Biochemist: One arginine on this target has an antibody aspartate, a phenylalanine and another arginine gathered around it. It belongs to stage III sporulation protein D from Eubacteriales, and the binder is an Fv with heavy (HC) and light (LC) chains.

The target sequence is: MERWAYEYFRRCEIEERCKQEAEWLLDHPKDGVRKIAGEFCISKSQVHRDLHELKHIDDDLYIQCRNILRRHRRSR

The starting binder is: VH: QVQLVQSGAEVKKPGASVKVSCKASGYTFDDYDMHWVRQAPGQGLEWMGRIYFDTGYTKYAPRLQDRVTMTRDTSTSTVYMELSSLRSEDTAVYYCARDDINTLDYWGQGTTVTVSS VL: DVVMTQSPLSLPVTLGQPASISCKSSQSLLSADGYNYLNWFQQRPGQSPRRLIYEGSNRGSGVPDRFSGSGSGTDFTLKISRVEAEDVGVYYCMQLLKSPFTFGQGTRLEIK

Here is the predicted structure of the unmutated complex.
């Protein structure tokens, strides 16, 4: 496989994972990063990085996810 | 208390640029996005763009994207909006407004920019 | 772009009487997270806009309880139960779900 093709497909995989985590959070707005990490079998730190990456993929979706998490902090 | 204090009125010629400042106080500057909204004389409100609190990333209205730049200075708690290649239709009052979970809860006093030949 | 349509655009009201302003969006403002991303603002003559209502129905801090918001999805209403002289101004709805964010045309409220 050519290097450019590998990097292209890897980028697509990362973007799809970020979107799937975001969509899961929108569908489960009471759940936090720990639940996402469990659902996707990744670390909480990776979930945070993936949600942050949304700014470069879909910034409206990033803002919606950030809003959900900000609302959690305020309800504590 | 939350305050957004904007720079003073500006008179510009067509083709020039203007840079408006918005100084924030009374809250943690790095926790809230800032929007810019303008209003031409006798007209409604037009959203210009947003600067994100965490990295200074920006999103602009497509109509203005080629001419608008928003920046921030965290050391002075100040947001700037610069509009280039000014036209007479850019004559407006320019507002900064703080974002708190997708609502504009506090607004600056407005800055009048007049573009005339 | 999401188009926001207000009606009426001009609203003369007798002091002490109720007022109602409609705002309709071209797309649903109800996010999957369960919130409506619809705001109402008041702009008194010569002043900056002031937030009245957020999330479709929540009053902002310091907003009198004679102001109320209702609706969901695409149809939203701002009501003033008893209009006072200080309520004169222009009222805007704004969607904050999908960029570019957009305002309604404004409704001018006047005392007749």
């Amino acid at each position: 496989m050519e290097r450019w093709a590998y990097e292209y497909f890897r980028r697509c995989e990362i973007e799809e994972r970020c979107k799937q985590e975001a969509e899961w959070l929108l569908d489960h707005p009471k759940d936090g990063v720990r639940k996402i990490a469990g659902e996707f079998c990744i670390s909480k730190s990776q979930v945070h990085r993936d949600l942050h990456e949304l700014k470069h993929i879909d910034d409206d979706l990033y803002i919606q996810c950030r809003n959900i998490l900000r609302r959690h902090r305020r309800s504590r | 208390q939350v305050q957004l204090v904007q720079s003073g009125a500006e008179v510009k010629k067509p083709g020039a640029s203007v840079k408006v400042s918005c100084k924030a106080s009374g809250y943690t500057f790095d926790d809230y996005d800032m929007h810019w909204v303008r209003q031409a004389p006798g007209q409604g409100l037009e959203w210009m763009g947003r600067i994100y609190f965490d990295t200074g990333y920006t999103k602009y209205a497509p109509r203005l994207q080629d001419r608008v730049t928003m920046t921030r200075d965290t050391s002075t708690s100040t947001v700037y909006m610069e509009l280039s290649s000014l036209r007479s239709e850019d004559t407006a009052v320019y507002y900064c407004a703080r974002d708190d979970i997708n609502t504009l809860d506090y607004w600056g006093q407005g800055t009048t920019v007049t573009v005339s030949s | 772009d999401v188009v926001m349509t207000q009606s009426p655009l001009s609203l003369p009201v007798t002091l002490g009487q109720p007022a109602s302003i409609s705002c309709k969006s071209s797309q649903s403002l109800l996010s999957a997270d369960g919130y409506n991303y619809l705001n109402w603002f008041q702009q008194r003559p010569g002043q900056s806009p002031r937030r009245l209502i957020y999330e479709g129905s929540n009053r902002g801090s310091g907003v009198p309880d004679r102001f109320s918001g209702s609706g969901s999805g695409t149809d939203f209403t701002l009501k003033i139960s008893r209009v006072e002289a200080e309520d004169v101004g222009v009222y805007y709805c704004m969607q904050l779900l999908k960029s570019p964010f957009t305002f309604g045309q404004g409704t001018r409220l006047e005392i007749k």

Structural biologist: That is target Arg66, on a largely helical surface that also carries Asp59, Ile63, Asn67 and the arginines at 70, 71 and 74. Numbering runs sequentially along each chain, without an antibody scheme, and residues lacking an HC or LC label are the target's. All structures and outcomes here are computed predictions, with no experiment behind them. Each trial is compared with the parent, the best design so far.

Biochemist: What happens with HC p.Tyr52Phe/LC p.Asp33Asn?

Structural biologist: The pair is predicted to destabilize the complex and is dropped. HC Phe52 still lies against Lys55, Tyr62 and Ile63, but has no hydroxyl to hydrogen-bond with Asp59. LC Asn33 touches Ile68 as the aspartate does, while LC Ser31 and LC Leu97 lose their contacts with Gln64. Neither edit can be blamed alone.

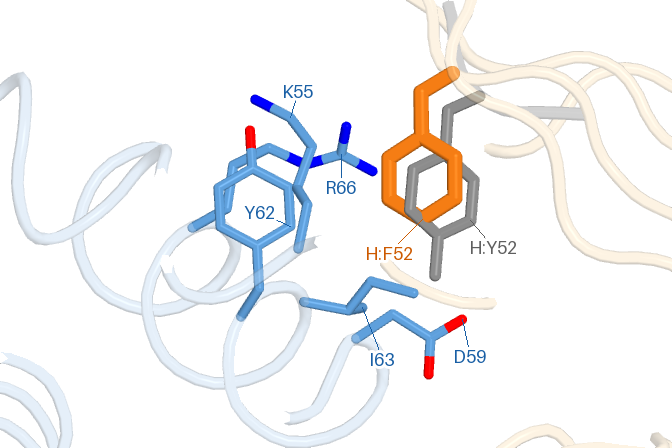
HC p.Tyr52Phe near Lys55, Asp59, Tyr62 and Ile63, with the old side chain gray, the new one orange and target residues blue. In every panel, a dashed line is a polar contact in that particular model; the text counts only contacts that most of the models share.

Biochemist: And HC p.Phe53Asp/HC p.Asp100Ser?

Structural biologist: Predicted stability is about the same, so the parent stays. HC Asp53 replaces the ring's packing against Arg66 and Arg70 with salt bridges to both. However, HC Ser100 gives up the bridges to Arg70 and Arg74, and HC Asp54 loses its hydrogen bond to Tyr62. The gains and losses may cancel.

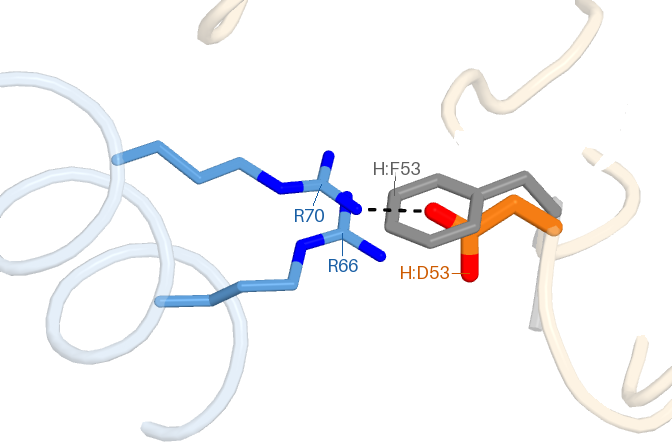
HC p.Phe53Asp beside target Arg66 and Arg70.

Biochemist: What does HC p.Ile101Leu do?

Structural biologist: It is predicted to stabilize the complex and enters the parent. This CDR-H3 residue keeps its contacts with Asn67, Arg71 and Arg74 and now reaches Arg70. Leucine branches farther from the backbone than isoleucine, which may fit it better among the arginines' hydrocarbon stems.

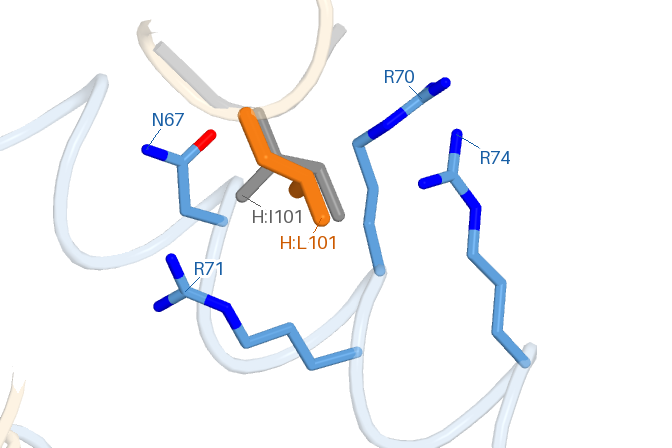
HC p.Ile101Leu among target Asn67, Arg70, Arg71 and Arg74.

Biochemist: How about its neighbour, with HC p.Asn102Ile?

Structural biologist: That is predicted to destabilize the complex greatly, and is discarded. HC Asn102 hydrogen-bonds to Asn67, which an isoleucine side chain cannot do. Losing that polar match is a plausible cause, but the variant cannot be placed reliably on the target.

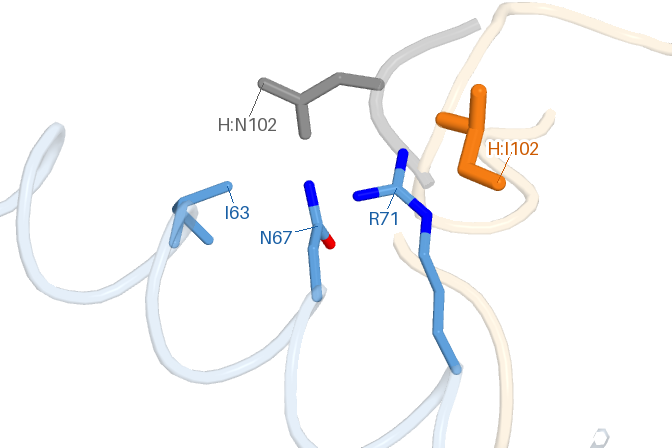
HC p.Asn102Ile laid onto the parent's pose, near target Ile63, Asn67 and Arg71.

Biochemist: What comes of HC p.Tyr52Ile?

Structural biologist: Modelled stability hardly moves, and tyrosine stays. Isoleucine only grazes Tyr62 and Arg66, giving up the ring's packing and the hydrogen bond to Asp59. Meanwhile HC Arg50 is no longer close to Arg66 and forms a salt bridge with Asp59, and HC Thr55 meets Lys55. These neighbours may compensate.

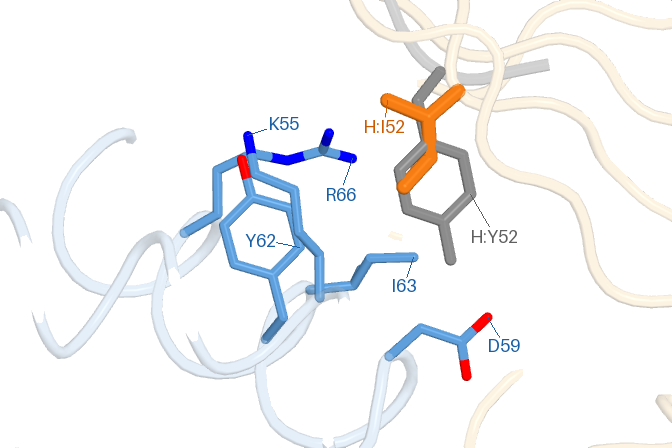
HC p.Tyr52Ile with target Lys55, Asp59, Tyr62, Ile63 and Arg66.

Biochemist: And HC p.Phe53Tyr?

Structural biologist: The prediction is essentially unchanged, so the edit is not kept. Either ring rests against Arg66, and the added hydroxyl finds no new partner on the target.

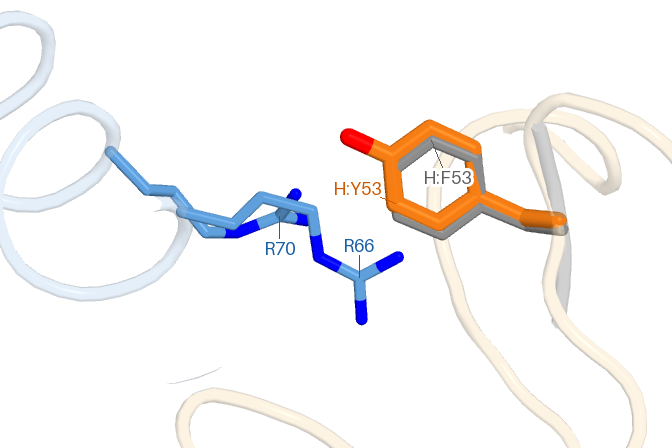
HC p.Phe53Tyr beside target Arg66 and Arg70.

Biochemist: What about HC p.Tyr52Asp/LC p.Glu55Asp?

Structural biologist: Together they are predicted to be roughly neutral, and the parent stands. HC Asp52 trades the tyrosine's contacts for a salt bridge to Arg66, while the shorter LC Asp55 loses the bridge to Arg71. Elsewhere HC Asp31 gains a bridge to Arg70 and HC Lys59 loses its bridge to Asp59. It looks like an even exchange of charge pairs.

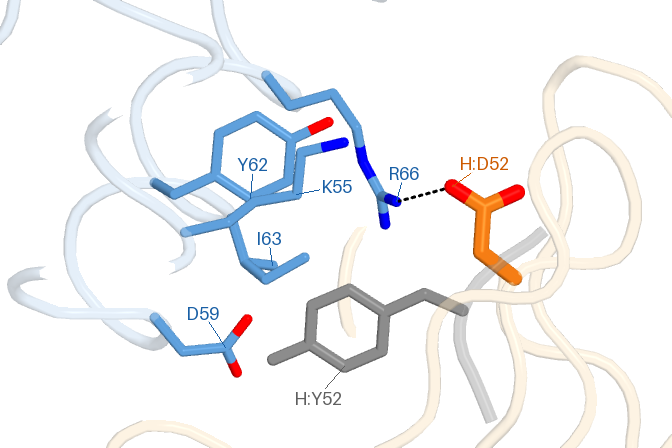
HC p.Tyr52Asp with target Lys55, Asp59, Tyr62, Ile63 and Arg66.

Biochemist: How does LC p.Tyr37Trp/LC p.Leu97Phe fare?

Structural biologist: It is predicted to stabilize the complex, and both edits carry forward. In CDR-L1, LC Tyr37 merely brushes the target, whereas tryptophan settles against Ile63, Gln64 and Asn67. LC Phe97 touches Gln64 more lightly than leucine does, and LC Asp33 gains Pro29, though some light-chain polar contacts disappear. The larger indole may fill space along the helix, but this trial cannot divide the credit.

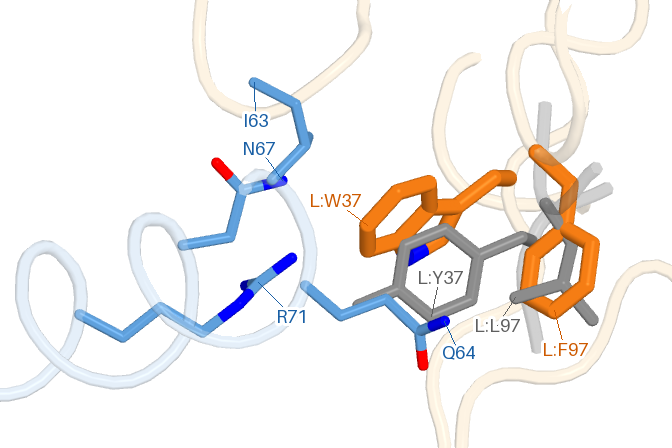
LC p.Tyr37Trp/LC p.Leu97Phe with target Ile63, Gln64, Asn67 and Arg71.

Biochemist: And LC p.Lys98Arg?

Structural biologist: No real change in stability is predicted, so lysine remains. Its salt bridge to Asp60 gives way to glancing contacts with Asp60 and Gln64. A new bridge from HC Asp54 to Arg66 may help offset that.

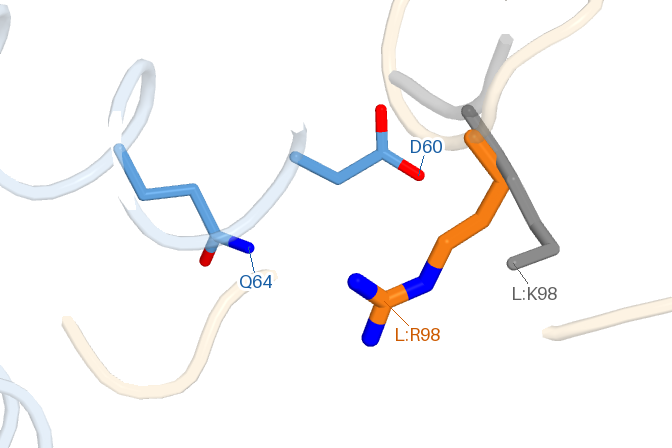
LC p.Lys98Arg near target Asp60 and Gln64.

Biochemist: What does HC p.Arg50Ile do?

Structural biologist: The edit is predicted to destabilize the complex and is left behind. It removes a positive charge near Arg66, which sounds helpful, but the arginine also lies against Ile63, and isoleucine makes no lasting target contact. HC Tyr52 also loses its packing against Lys55, Asp59 and Tyr62. I infer that the long side chain both covers Ile63 and supports that ring.

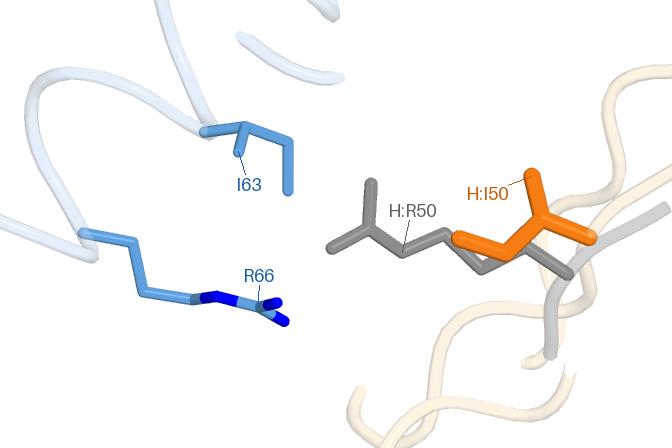
HC p.Arg50Ile near target Ile63 and Arg66.

Biochemist: How about LC p.Tyr35Gly?

Structural biologist: It is predicted to destabilize the complex severely, so tyrosine is retained. The parent's ring lies against Arg71, and glycine leaves no side chain there while making the loop more flexible. Either effect could matter, but no dependable bound arrangement emerges to show which.

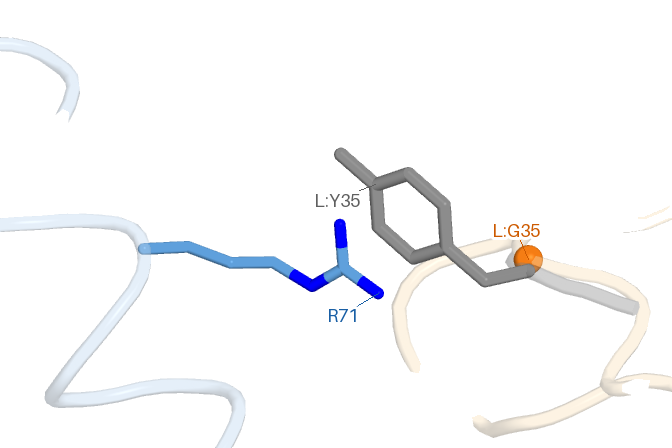
LC p.Tyr35Gly beside target Arg71.

Biochemist: What happens with HC p.Phe53Tyr/LC p.Trp37Tyr?

Structural biologist: Predicted stability stays about level, and the parent is unchanged. HC Tyr53 keeps Arg66 but loses Arg70. LC Tyr37 exchanges the tryptophan's packing for a hydrogen bond to Asn67, while LC Phe97 settles against Gln64 and LC Ser99 regains a hydrogen bond to Asp60. In this setting, tryptophan appears replaceable by another aromatic residue.

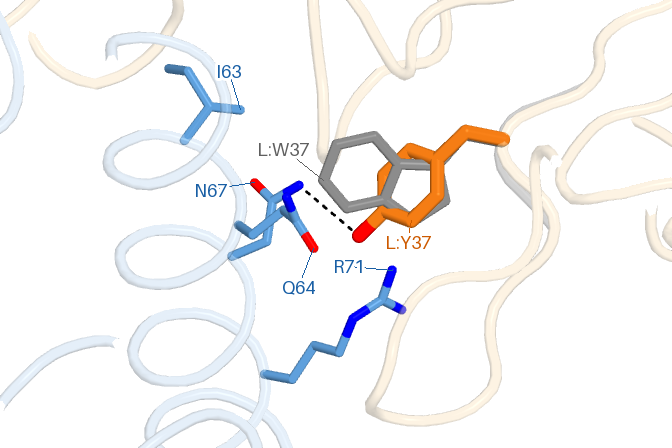
LC p.Trp37Tyr with target Ile63, Gln64, Asn67 and Arg71.

Biochemist: And HC p.Leu101Asp/LC p.Tyr35Phe?

Structural biologist: This pair is predicted to destabilize the complex greatly, and neither edit is kept. In the parent, HC Leu101 nestles among Asn67, Arg70, Arg71 and Arg74, with LC Tyr35 also against Arg71. Aspartate offers a complementary charge, but less nonpolar surface, and it is costly to strip of water. The missing tyrosine hydroxyl could matter too, and there is no trustworthy model of the new contacts.

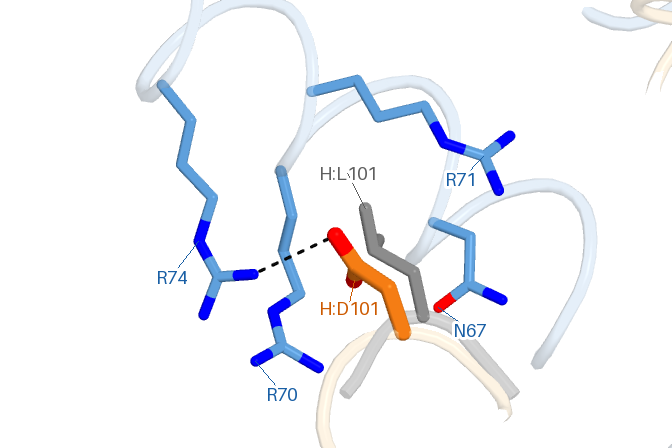
HC p.Leu101Asp among target Asn67, Arg70, Arg71 and Arg74.

Biochemist: What comes of LC p.Asp33Val/LC p.Trp37Ser?

Structural biologist: They are predicted to destabilize the complex strongly and are set aside. LC Val33 keeps Pro29 and Ile68 and adds Leu26, but LC Ser37 loses the packing against Ile63, Gln64 and Asn67. Removing the aromatic ring seems the likelier cause, although that edit is not isolated.

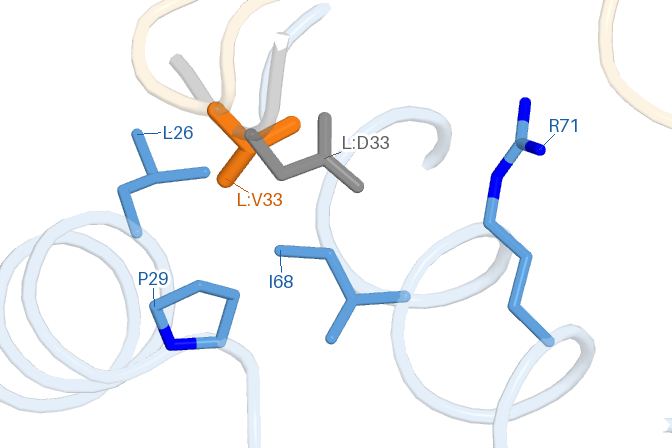
LC p.Asp33Val with target Leu26, Pro29, Ile68 and Arg71.

Biochemist: How does HC p.Phe53Asp/HC p.Thr55Asp fare?

Structural biologist: The combination is predicted to stabilize the complex and becomes the parent. HC Asp53 turns packing against Arg66 and Arg70 into salt bridges, and HC Asp55 pairs with Lys55, which threonine scarcely reaches. Between them, HC Asp54 moves its hydrogen bond from Tyr62 to His52. An acidic run in CDR-H2 plausibly suits this basic patch, and HC Asp100 is present this time.

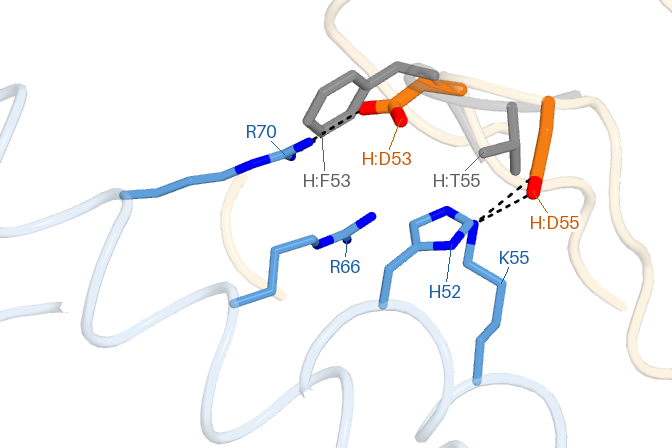
HC p.Phe53Asp/HC p.Thr55Asp with target His52, Lys55, Arg66 and Arg70.

Biochemist: What about HC p.Tyr52Phe/HC p.Asp53Phe?

Structural biologist: The complex is predicted to be about as stable, so the parent holds. HC Phe52 keeps its packing without the hydrogen bond to Asp59, and HC Phe53 rests against Arg66 in place of the salt bridges. The contacts do not explain why these losses cost so little, which cautions against crediting HC Asp53 alone for the previous gain.

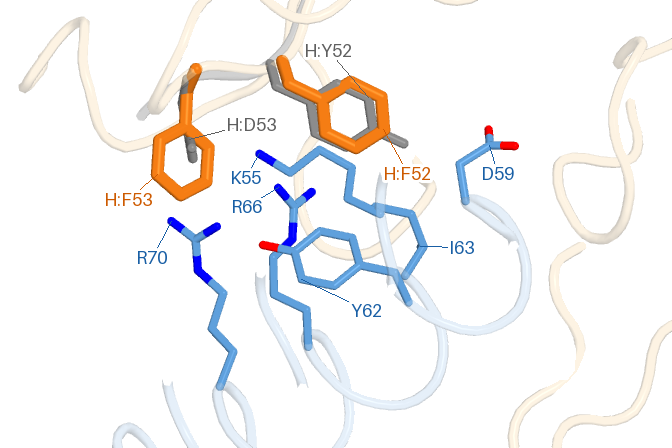
HC p.Tyr52Phe/HC p.Asp53Phe with target Lys55, Asp59, Tyr62, Ile63, Arg66 and Arg70.

Biochemist: Which design is best overall?

Structural biologist: The one carrying HC p.Phe53Asp/HC p.Thr55Asp/HC p.Ile101Leu/LC p.Tyr37Trp/LC p.Leu97Phe. Together these edits are predicted to stabilize the complex greatly relative to the start, and the interface is modelled with confidence.

Its sequence is: VH: QVQLVQSGAEVKKPGASVKVSCKASGYTFDDYDMHWVRQAPGQGLEWMGRIYDDDGYTKYAPRLQDRVTMTRDTSTSTVYMELSSLRSEDTAVYYCARDDLNTLDYWGQGTTVTVSS VL: DVVMTQSPLSLPVTLGQPASISCKSSQSLLSADGYNWLNWFQQRPGQSPRRLIYEGSNRGSGVPDRFSGSGSGTDFTLKISRVEAEDVGVYYCMQLFKSPFTFGQGTRLEIK

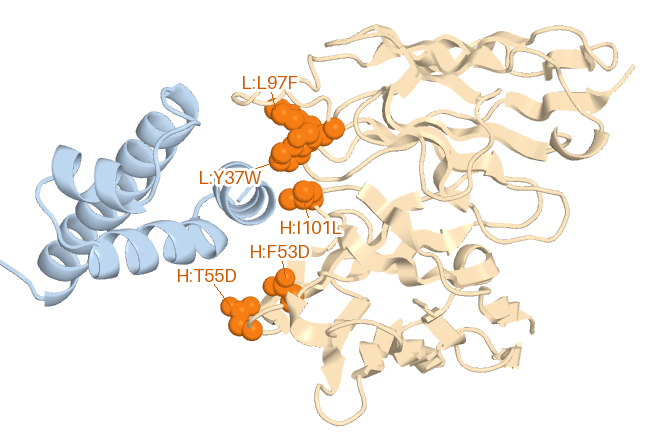
The whole final complex, with the target pale blue, the binder pale orange and side chains that differ from the start as orange spheres.

Biochemist: So what does this target want from a binder?

Structural biologist: The predictions favor close packing around Asn67 and Arg71: leucine at HC 101, a hydrogen-bonding asparagine at HC 102, tyrosine at LC 35, and an aromatic ring at LC 37, where tryptophan arrives together with LC Phe97. They also favor keeping HC Arg50 against Ile63 despite the nearby like charge.

Around that centre, they favor acids facing the basic residues, notably aspartates at HC 53 and HC 55 together for Arg66, Arg70 and Lys55. HC Asp33, HC Asp100 and LC Glu55 supply further bridges, to Arg66, Arg74 and Arg71 respectively. HC 52 is more tolerant, and LC 98 accepts lysine or arginine.

They argue against isoleucine at HC 50 or HC 102, glycine at LC 35, and the pairs that put serine at LC 37 or aspartate at HC 101. Even on a surface this rich in arginine, the predictions favor adding negative charge while keeping the central packing intact.